# Pairing a minibinder with a Flavobacterium protein

An exposed strand poses a double chemical problem: its backbone offers hydrogen bonds only to a well-aligned partner, and the side chains around it, here a mix of oily, polar and charged groups, each need suitable company. Our target is an IPExxxVDY family protein from Flavobacterium, and the binder is a 94-residue miniprotein.

Target sequence: MLDEILQQGHLVLIEDYQFQDGNGSKDKFLIVLNRNDEFAYIIHTLTTSQNKLSLPSDNFGCLVTENIPYFFIQKNTALGENQFSFDKDTFIFFRNNVRKENLASFLKYDESNIVLKEKLPKQFLKRLLKCMLKSNFIDLNIEKELIKIKDQL

Starting binder: MEEFERKVKEFFKGNLEAEALDFDEQPNGNKLFLLFVYKPEEKNGKKKKIPLGYILALKKEDELEYAILEDDVKLDKEDIEQLEKVVDILSEVV

Predicted complex (target, then binder):
């Protein structure tokens, strides 16, 4: 069950019902970049609470900077065969949200709260990894693995 | 961006600070900023940055566009107003 959900290229929603901040539950999306039997390399997305930017018309892509590349996903863009789209413009930064997680750590969530939303195309994943590898803020060990993943796609 | 960061600290009387994490100039002359806004705390001689949120701002000729980005903390109305004030301060110096 969880093994089927946490596979390379999967966009997964974790419905978090924790109320530690006193303001109710918060949902969190992640993308599985790759995995093996023990670990998954994941990245979290950041949705907008407000977006008043006028960005290029591309549905998604890398916004290149000198220091921190940004990956943008336009709202209402179908991302794969399941036709999933974010209802808000979404950004991915490449800082502390790129993680190597022990797969066992996901057992703390109720299975009904871990939902596969989309199987992202290899082209999407390749573009994301290419953008990510422009960043100087990714841990060196994670970066080496991400390069291998990108080269295999 | 030192002036921006100083003005934010002054306006919030040290209760909120902002850090310009990245600055980029696009080929068309527009300028893109990534801002990290946080509450500074010091406990046991250690400085901590309690995150509030991120702002991605785009300076065009006569206007500043922005997006307020949520991370691990859901932003309430007051939080959004504080982040929008940070944007206002940025617009004064860019």
């Amino acid at each position: 069950m969880l093994d089927e959900i946490l596979q390379q290229g999967h966009l997964v929603l974790i419905e978090d019902y924790q109320f530690q901040d006193g303001n109710g539950s918060k949902d969190k999306f992640l993308i599985v970049l790759n995995r093996n039997d023990e670990f998954a390399y994941i990245i979290h997305t950041l949705t907008t609470s407000q977006n008043k930017l006028s960005l290029p018309s591309d549905n998604f892509g890398c916004l290149v900077t000198e220091n921190i590349p940004y990956f943008f996903i336009q709202k209402n863009t179908a991302l794969g065969e399941n036709q999933f789209s974010f209802d808000k413009d979404t950004f991915i930064f490449f800082r502390n949200n790129v993680r190597k997680e022990n797969l066992a750590s996901f057992l703390k969530y109720d299975e009904s709260n871990i939902v596969l939303k989309e199987k992202l195309p290899k082209q999407f994943l390749k573009r994301l990894l290419k953008c990510m590898l422009k960043s100087n803020f990714i841990d060196l060990n994670i970066e080496k693995e991400l390069i291998k993943i990108k080269d295999q796609l | 961006m030192e002036e921006f960061e100083r003005k934010v600290k002054e306006f919030f009387k040290g209760n909120l600070e902002a850090e310009a994490l990245d600055f980029d100039e696009q080929p068309n002359g527009n300028k893109l900023f990534l801002l990290f806004v946080y509450k500074p705390e010091e406990k046991n001689g250690k400085k901590k940055k309690i995150p509030l949120g991120y702002i991605l701002a785009l300076k065009k000729e006569d206007e500043l566009e922005y997006a307020i980005l949520e991370d691990d903390v859901k932003l309430d109305k007051e939080d959004i107003e504080q982040l929008e004030k940070v944007v206002d301060i940025l617009s004064e110096v860019v």

The binder's fourth strand pairs with the target backbone between T47 and L53, while its other strands reach target residues including T65, I68, F91 and F93. All structures and binding changes here are computed, and none has been checked by measurement. Each variant is built on the incumbent, the best design so far.

## D71G and K74D

In a binder loop, D71 forms a salt bridge with target K28, touches L46 and makes a backbone hydrogen bond to K26. Binder K74 only grazes target N23.

For this pair, predicted binding is higher, and both mutations carry forward. G71 keeps little contact, but binder D74 and E70 now form salt bridges with target K26. Better charge matching may explain the gain, though glycine's flexibility could also contribute.

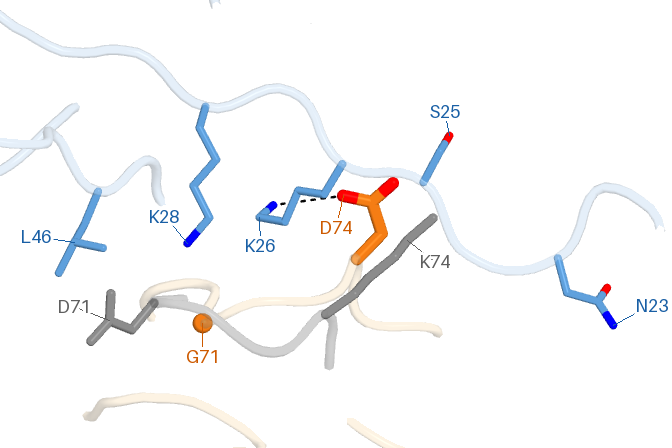
D71G and K74D near target K26, K28 and L46, with old side chains gray, new ones orange and target residues blue. Throughout, dashed lines are the polar contacts of just the one model drawn; the text goes by what most predictions agree on, which may be fewer bonds.

## A67Q and L69V

On the binder's fourth strand, A67 rests against target N51 and L53, and L69 nestles among target L46, T48, F91 and F93.

This variant is predicted to bind far worse, and it cannot be placed reliably. Glutamine may crowd a small space, or valine may fall short of the aromatic rings.

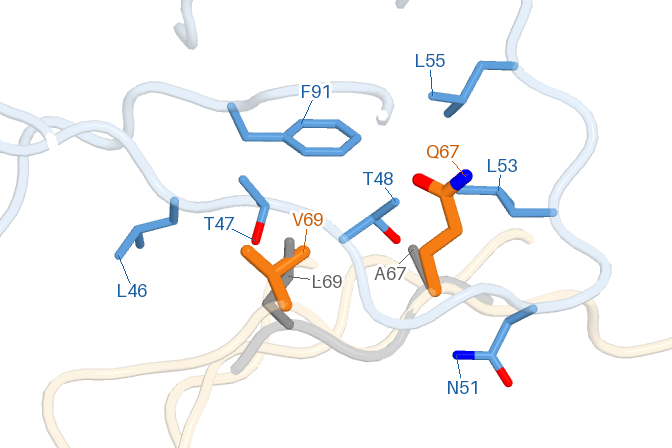
A67Q and L69V with target L46, N51, L53 and F91.

## E65S, D74P and L75K

Binder E65, on the fourth strand, touches target L53 and hydrogen-bonds to S54. In the loop, D74 pairs with target K26 and L75 brushes target S49.

Here's the deal: expected binding is weaker. No dependable arrangement emerges, but removing two acids with polar partners is a plausible cost.

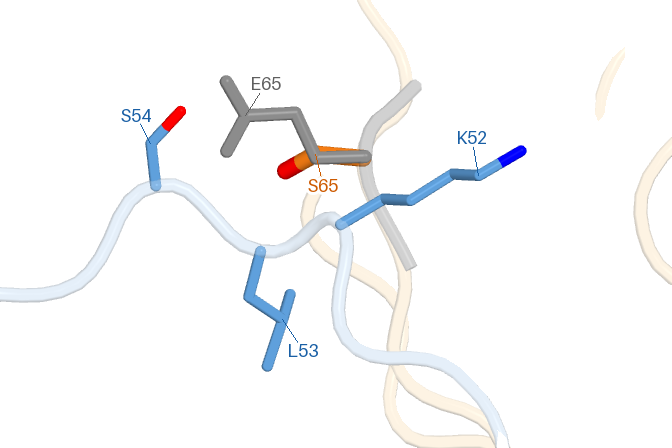
E65S beside target K52, L53 and S54.

## D24Y, E65D and V73D

The binder's first-strand D24 hydrogen-bonds to the target loop at T65, E66 and N67. Binder E65 holds target S54, and loop residue V73 skims target K26.

Our model suggests that these mutations hinder recognition. Y24 lies against target P69 and F137, D65 loses the S54 bonds, and D73 gains a salt bridge to target K26. The lost hydrogen bonds probably outweigh the additions.

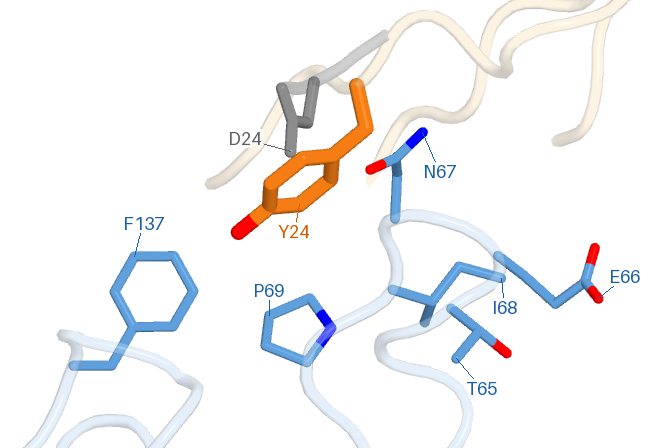
D24Y with target T65 through P69 and F137.

## F23E, P40V and Y66N

Binder F23, on the first strand, grazes target N67 and I68, while second-strand P40 has no lasting contact. Binder Y66 pairs with the backbone of target K52 and L53 and makes further contact with K52.

Computed binding rises, making this the incumbent. N66 keeps the backbone pairing, and neither E23 nor V40 steadily touches the target. Binder D24 and E25 gain bonds to the backbone of target I68 and E66, respectively, so the first strand may be better seated.

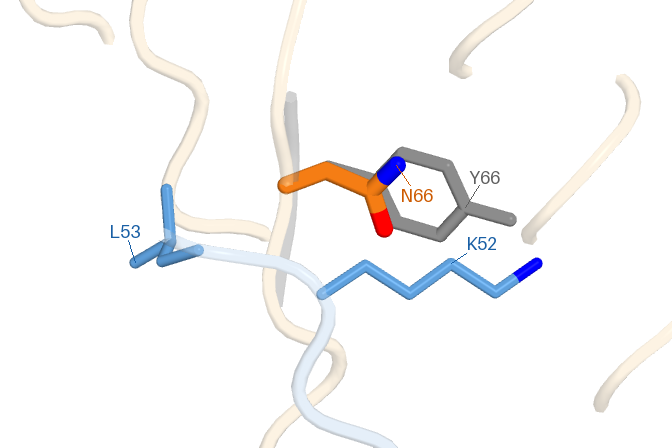
Y66N beside target K52 and L53.

## L58E, E70M and D76S

Binder E70, on the fourth strand, pairs with target T47's backbone and K26's charge. Third-strand L58 lightly meets target L53, and loop residue D76 has no steady partner.

The modelled interface binds far worse, with no trustworthy geometry. Methionine cannot keep the salt bridge, and E58 may bring charge too near an oily surface.

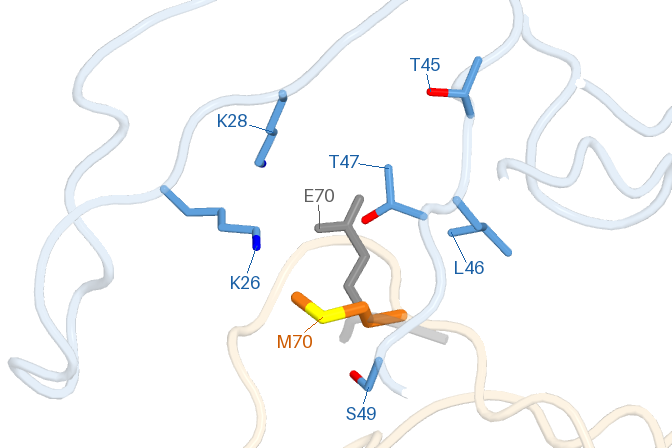
E70M near target K26, L46 and T47.

## D24W, L56Y and I68V

Binder D24 bonds to the target's T65 loop, and third-strand L56 sits against target L53, Y70 and F91. Binder I68 pairs with the backbone of target S49 and Q50.

The prediction here is much weaker binding, and the binder's placement is uncertain. Two bulky aromatics may simply not fit, though no single mutation can be blamed.

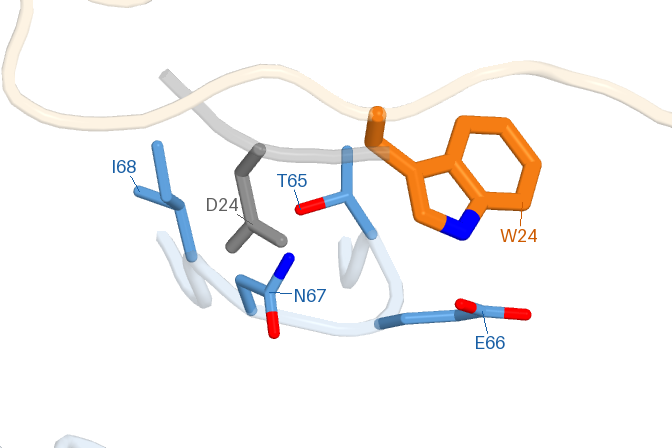
D24W at target T65, E66, N67 and I68.

## D24T and E70L

Two binder acids change: D24, which grips the target's T65 loop, and E70, the partner of target K26 and T47.

Our model suggests that recognition suffers greatly. T24 only skims the loop, and L70 keeps the backbone pairing and touches target S49 but forms no salt bridge. Strand pairing alone seems unable to replace those side-chain interactions.

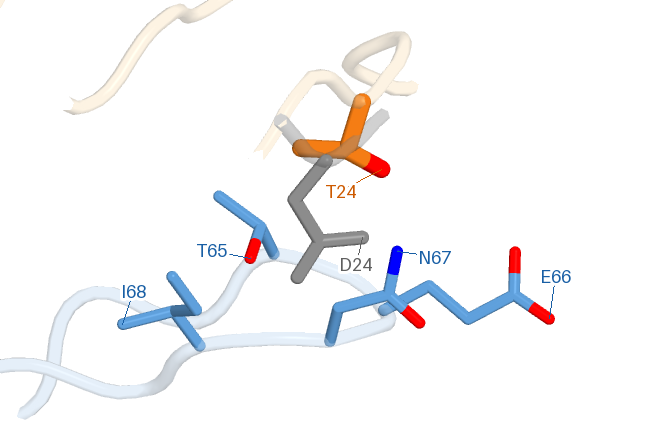
D24T beside target T65 through I68.

## L21I and D24S

On the binder's first strand, L21 just reaches target R95, while D24 bonds to target T65 and the backbone following it.

For these mutations, predicted binding is lower. I21 remains marginal, and S24 keeps the T65 bond and touches target I68 but loses the backbone bonds. A hydroxyl appears to do only part of a carboxylate's job.

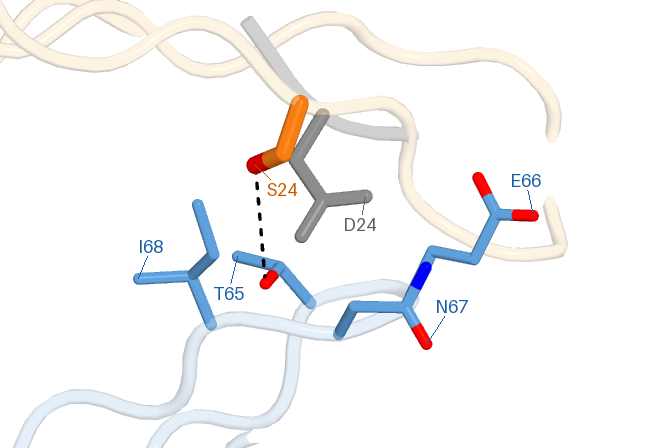
D24S beside target T65 through I68.

## Q26L, F36I and N66Y

Binder Q26, on the first strand, brushes target L63 and V64, and second-strand F36 has no steady contact. Binder N66 pairs with the backbone of target K52 and L53.

This variant is predicted to bind far better and becomes the incumbent. The restored Y66 lies against target K52 and hydrogen-bonds to it and Q50. L26 grazes target L55 and T65, I36 stays uninvolved, and binder D22 and E23 gain contact with target N67. Tyrosine may help, but an earlier improvement removed it, so its value could depend on the accompanying mutations.

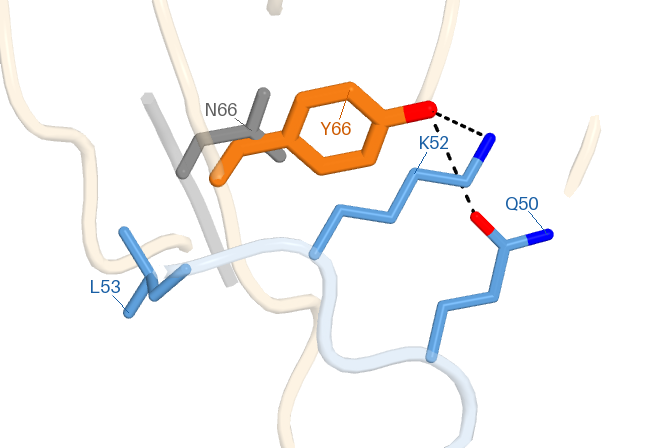
N66Y with target Q50, K52 and L53.

## L32A, Y66E and L69E

The binder's second-strand L32 covers target L55 and I68, Y66 engages target Q50 and K52, and L69 fills the patch around target F91 and F93.

Here's the deal: modelled binding is much poorer, with no reliable complex. Burying a charge at binder position 69 is a likely penalty, compounded by trimming nonpolar surface elsewhere.

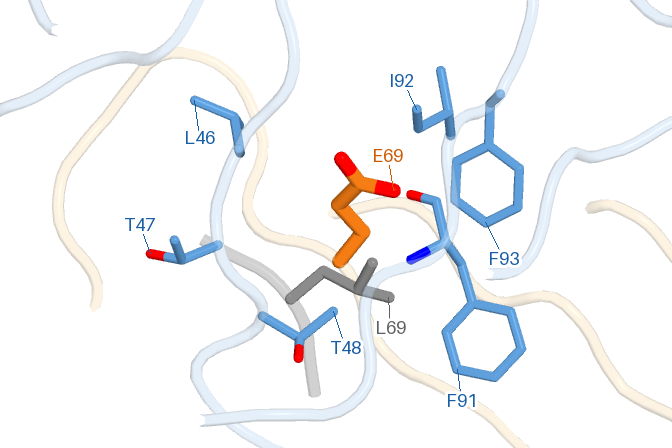
L69E among target L46, T48, F91 and F93.

## K46E, L69M and D74S

Binder K46, on the third strand, has no lasting target contact. L69 occupies the target's F91 and F93 patch, and D74 leans on target K26.

Our model suggests a large loss of recognition. E46 remains uninvolved, M69 retains leucine's neighbors, and S74 hardly reaches K26. Binder E70 loses some hydrogen bonding to target T47. These modest shifts do not fully explain so large a drop.

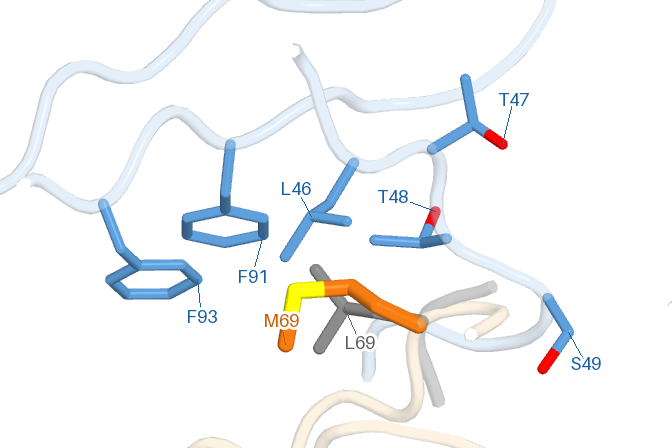
L69M among target L46, T47, T48, F91 and F93.

## D24S and D74S

Binder D24 hydrogen-bonds along target T65 through I68, and D74 rests against target K26.

With both serines, computed binding is far lower. S24 holds only T65, S74 largely releases K26, and binder D22 loses its salt bridge to target R95. Weaker polar anchoring at two separate sites is a likely cause.

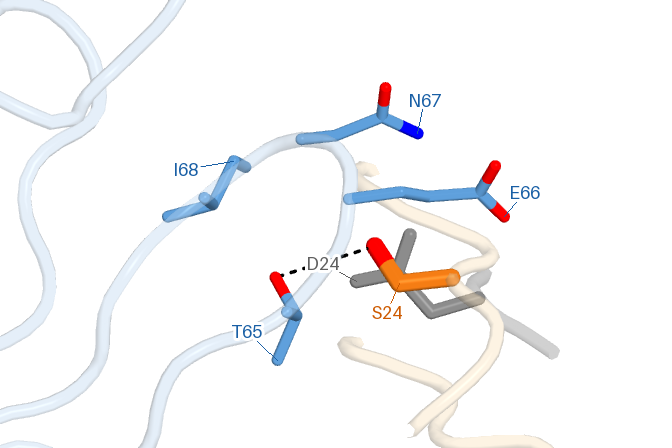
D24S facing target T65, E66, N67 and I68.

## D22N, L58N and V73N

The binder's first-strand D22 forms a salt bridge with target R95 and touches N67 and I68. Binder L58 meets target L55, and V73 skims target K26.

The interface is expected to bind far worse. N22 contacts target I68 and F137 without the bridge, N58 leaves L55, and N73 stays peripheral. Losing both a charge pair and an oily contact may explain it.

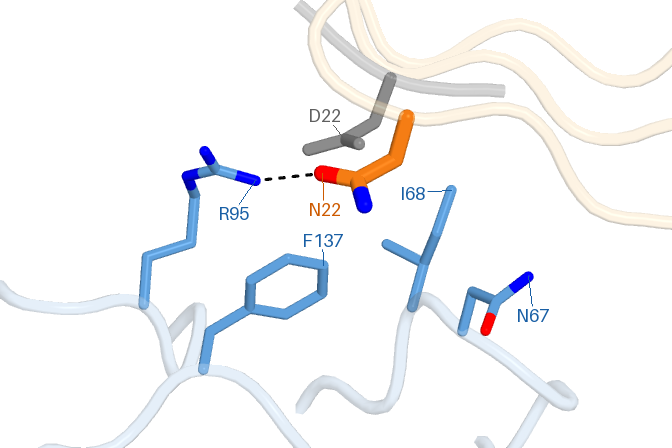
D22N with target N67, I68, R95 and F137.

## E23W, E65R and E70D

Binder E23 bonds through its backbone to target N67, E65 bonds to target S54, and E70 engages target K26, L46 and T47.

This time the forecast is much weaker binding. W23 keeps its bond, R65 loses the one to S54's backbone, and D70 retains the salt bridge but no longer lies snugly against L46 and T47. Side-chain reach may matter alongside charge.

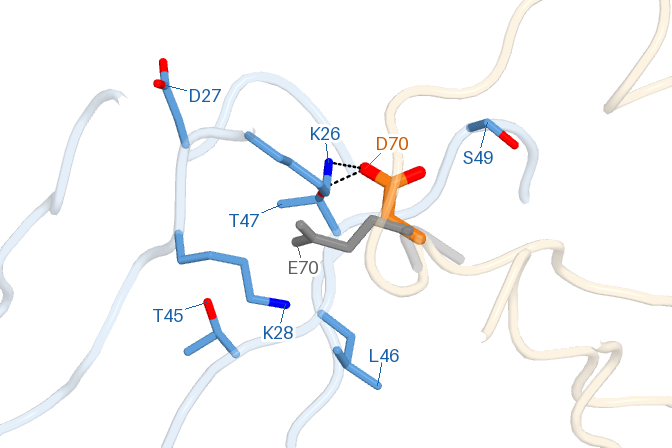
E70D near target K26, L46 and T47.

## L34P and G71F

The binder's second-strand L34 contacts target I68 and F93, while G71 sits at the fringe of target K26 and K28.

Our model suggests that the pair severely hinders recognition. F71 reaches target L46 and F93 and makes a backbone bond to K28, but P34 only grazes target Y70, and binder D22 loses packing. Proline lacks a backbone NH and may distort the sheet, masking any benefit from phenylalanine.

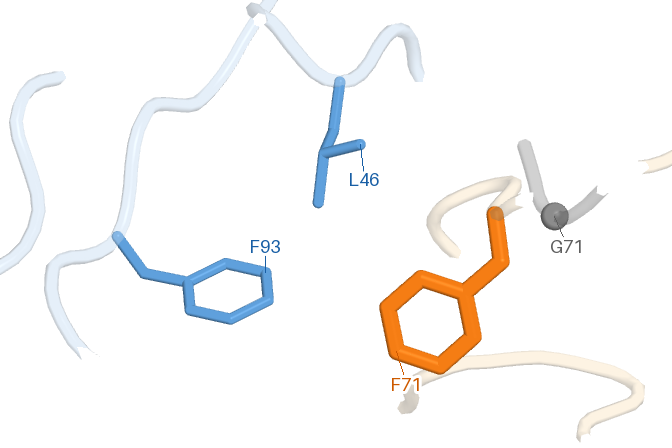
G71F beside target L46 and F93.

## D22L, D24T and L69F

Binder D22 pairs with target R95, D24 holds the target's T65 loop, and L69 sits against target F91 and F93.

For this trio, predicted binding falls sharply, and the bound geometry is unresolved. Two polar anchors are removed, and phenylalanine may be too large for leucine's space.

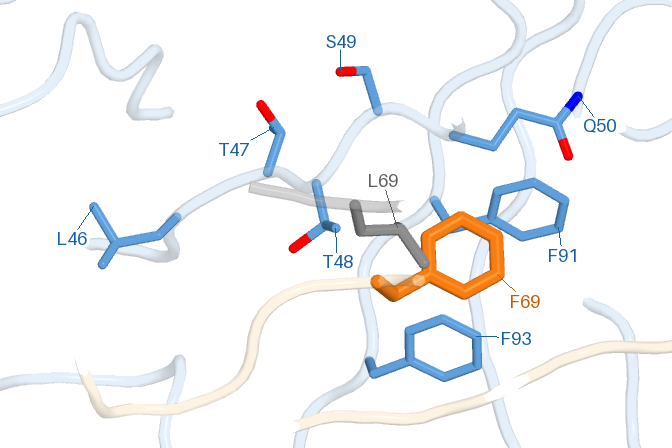
L69F among target L46, T48, F91 and F93.

## E65R, I68D and E70I

Along the binder's fourth strand, E65 bonds to target S54, I68 pairs with target S49 and Q50, and E70 holds target T47 and K26.

The variant is modelled to bind far worse, and in a different orientation. R65 has no steady partner, binder D68 meets target I68 and forms a salt bridge with R95, and binder I70 lies against target Y70 and F93. These contacts apparently cannot replace the original strand pairing.

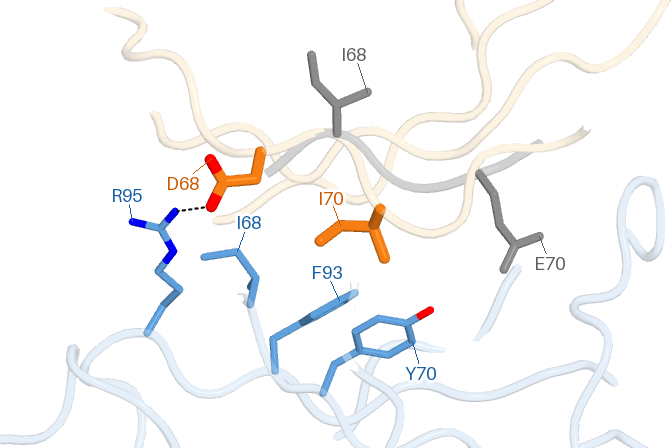
E70I and I68D near target I68, Y70, F93 and R95, with the old binder laid onto the new pose.

## The resulting design

The best design is the Q26L, F36I and N66Y variant, with a confidently modelled interface and far better predicted binding than the start. It carries F23E, Q26L, F36I, P40V, D71G and K74D, with position 66 back at tyrosine.

Final binder: MEEFERKVKEFFKGNLEAEALDEDELPNGNKLFLLIVYKVEEKNGKKKKIPLGYILALKKEDELEYAILEGDVDLDKEDIEQLEKVVDILSEVV

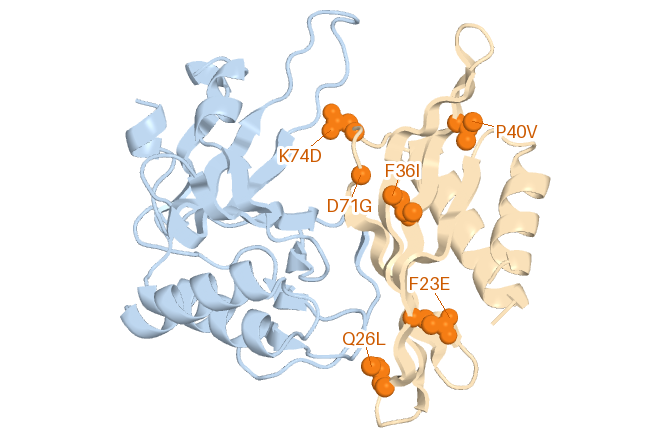
The final complex, with the target pale blue, the binder pale orange and side chains that differ from the start as orange spheres.

## What this target wants

The predictions favor a binder strand, positions 65 to 70, paired with the target's backbone. Along it, they favor glutamate at 65 for target S54, a small alanine at 67, leucine at 69 for target F91 and F93, and glutamate at 70 for target K26 and T47. Binder position 66 accepts asparagine, though the best design has tyrosine.

Around that strand, they favor binder leucines at 32, 34, 56 and 58 over the oily surface, and aspartates at 22 for target R95, at 24 for the T65 loop and at 74 near K26.

Because mutations always come in groups, these individual preferences are inferences. The predictions argue against neutralizing or shortening the anchoring acids, replacing binder L69, adding charge to the hydrophobic contacts, or putting proline where a strand meets the target.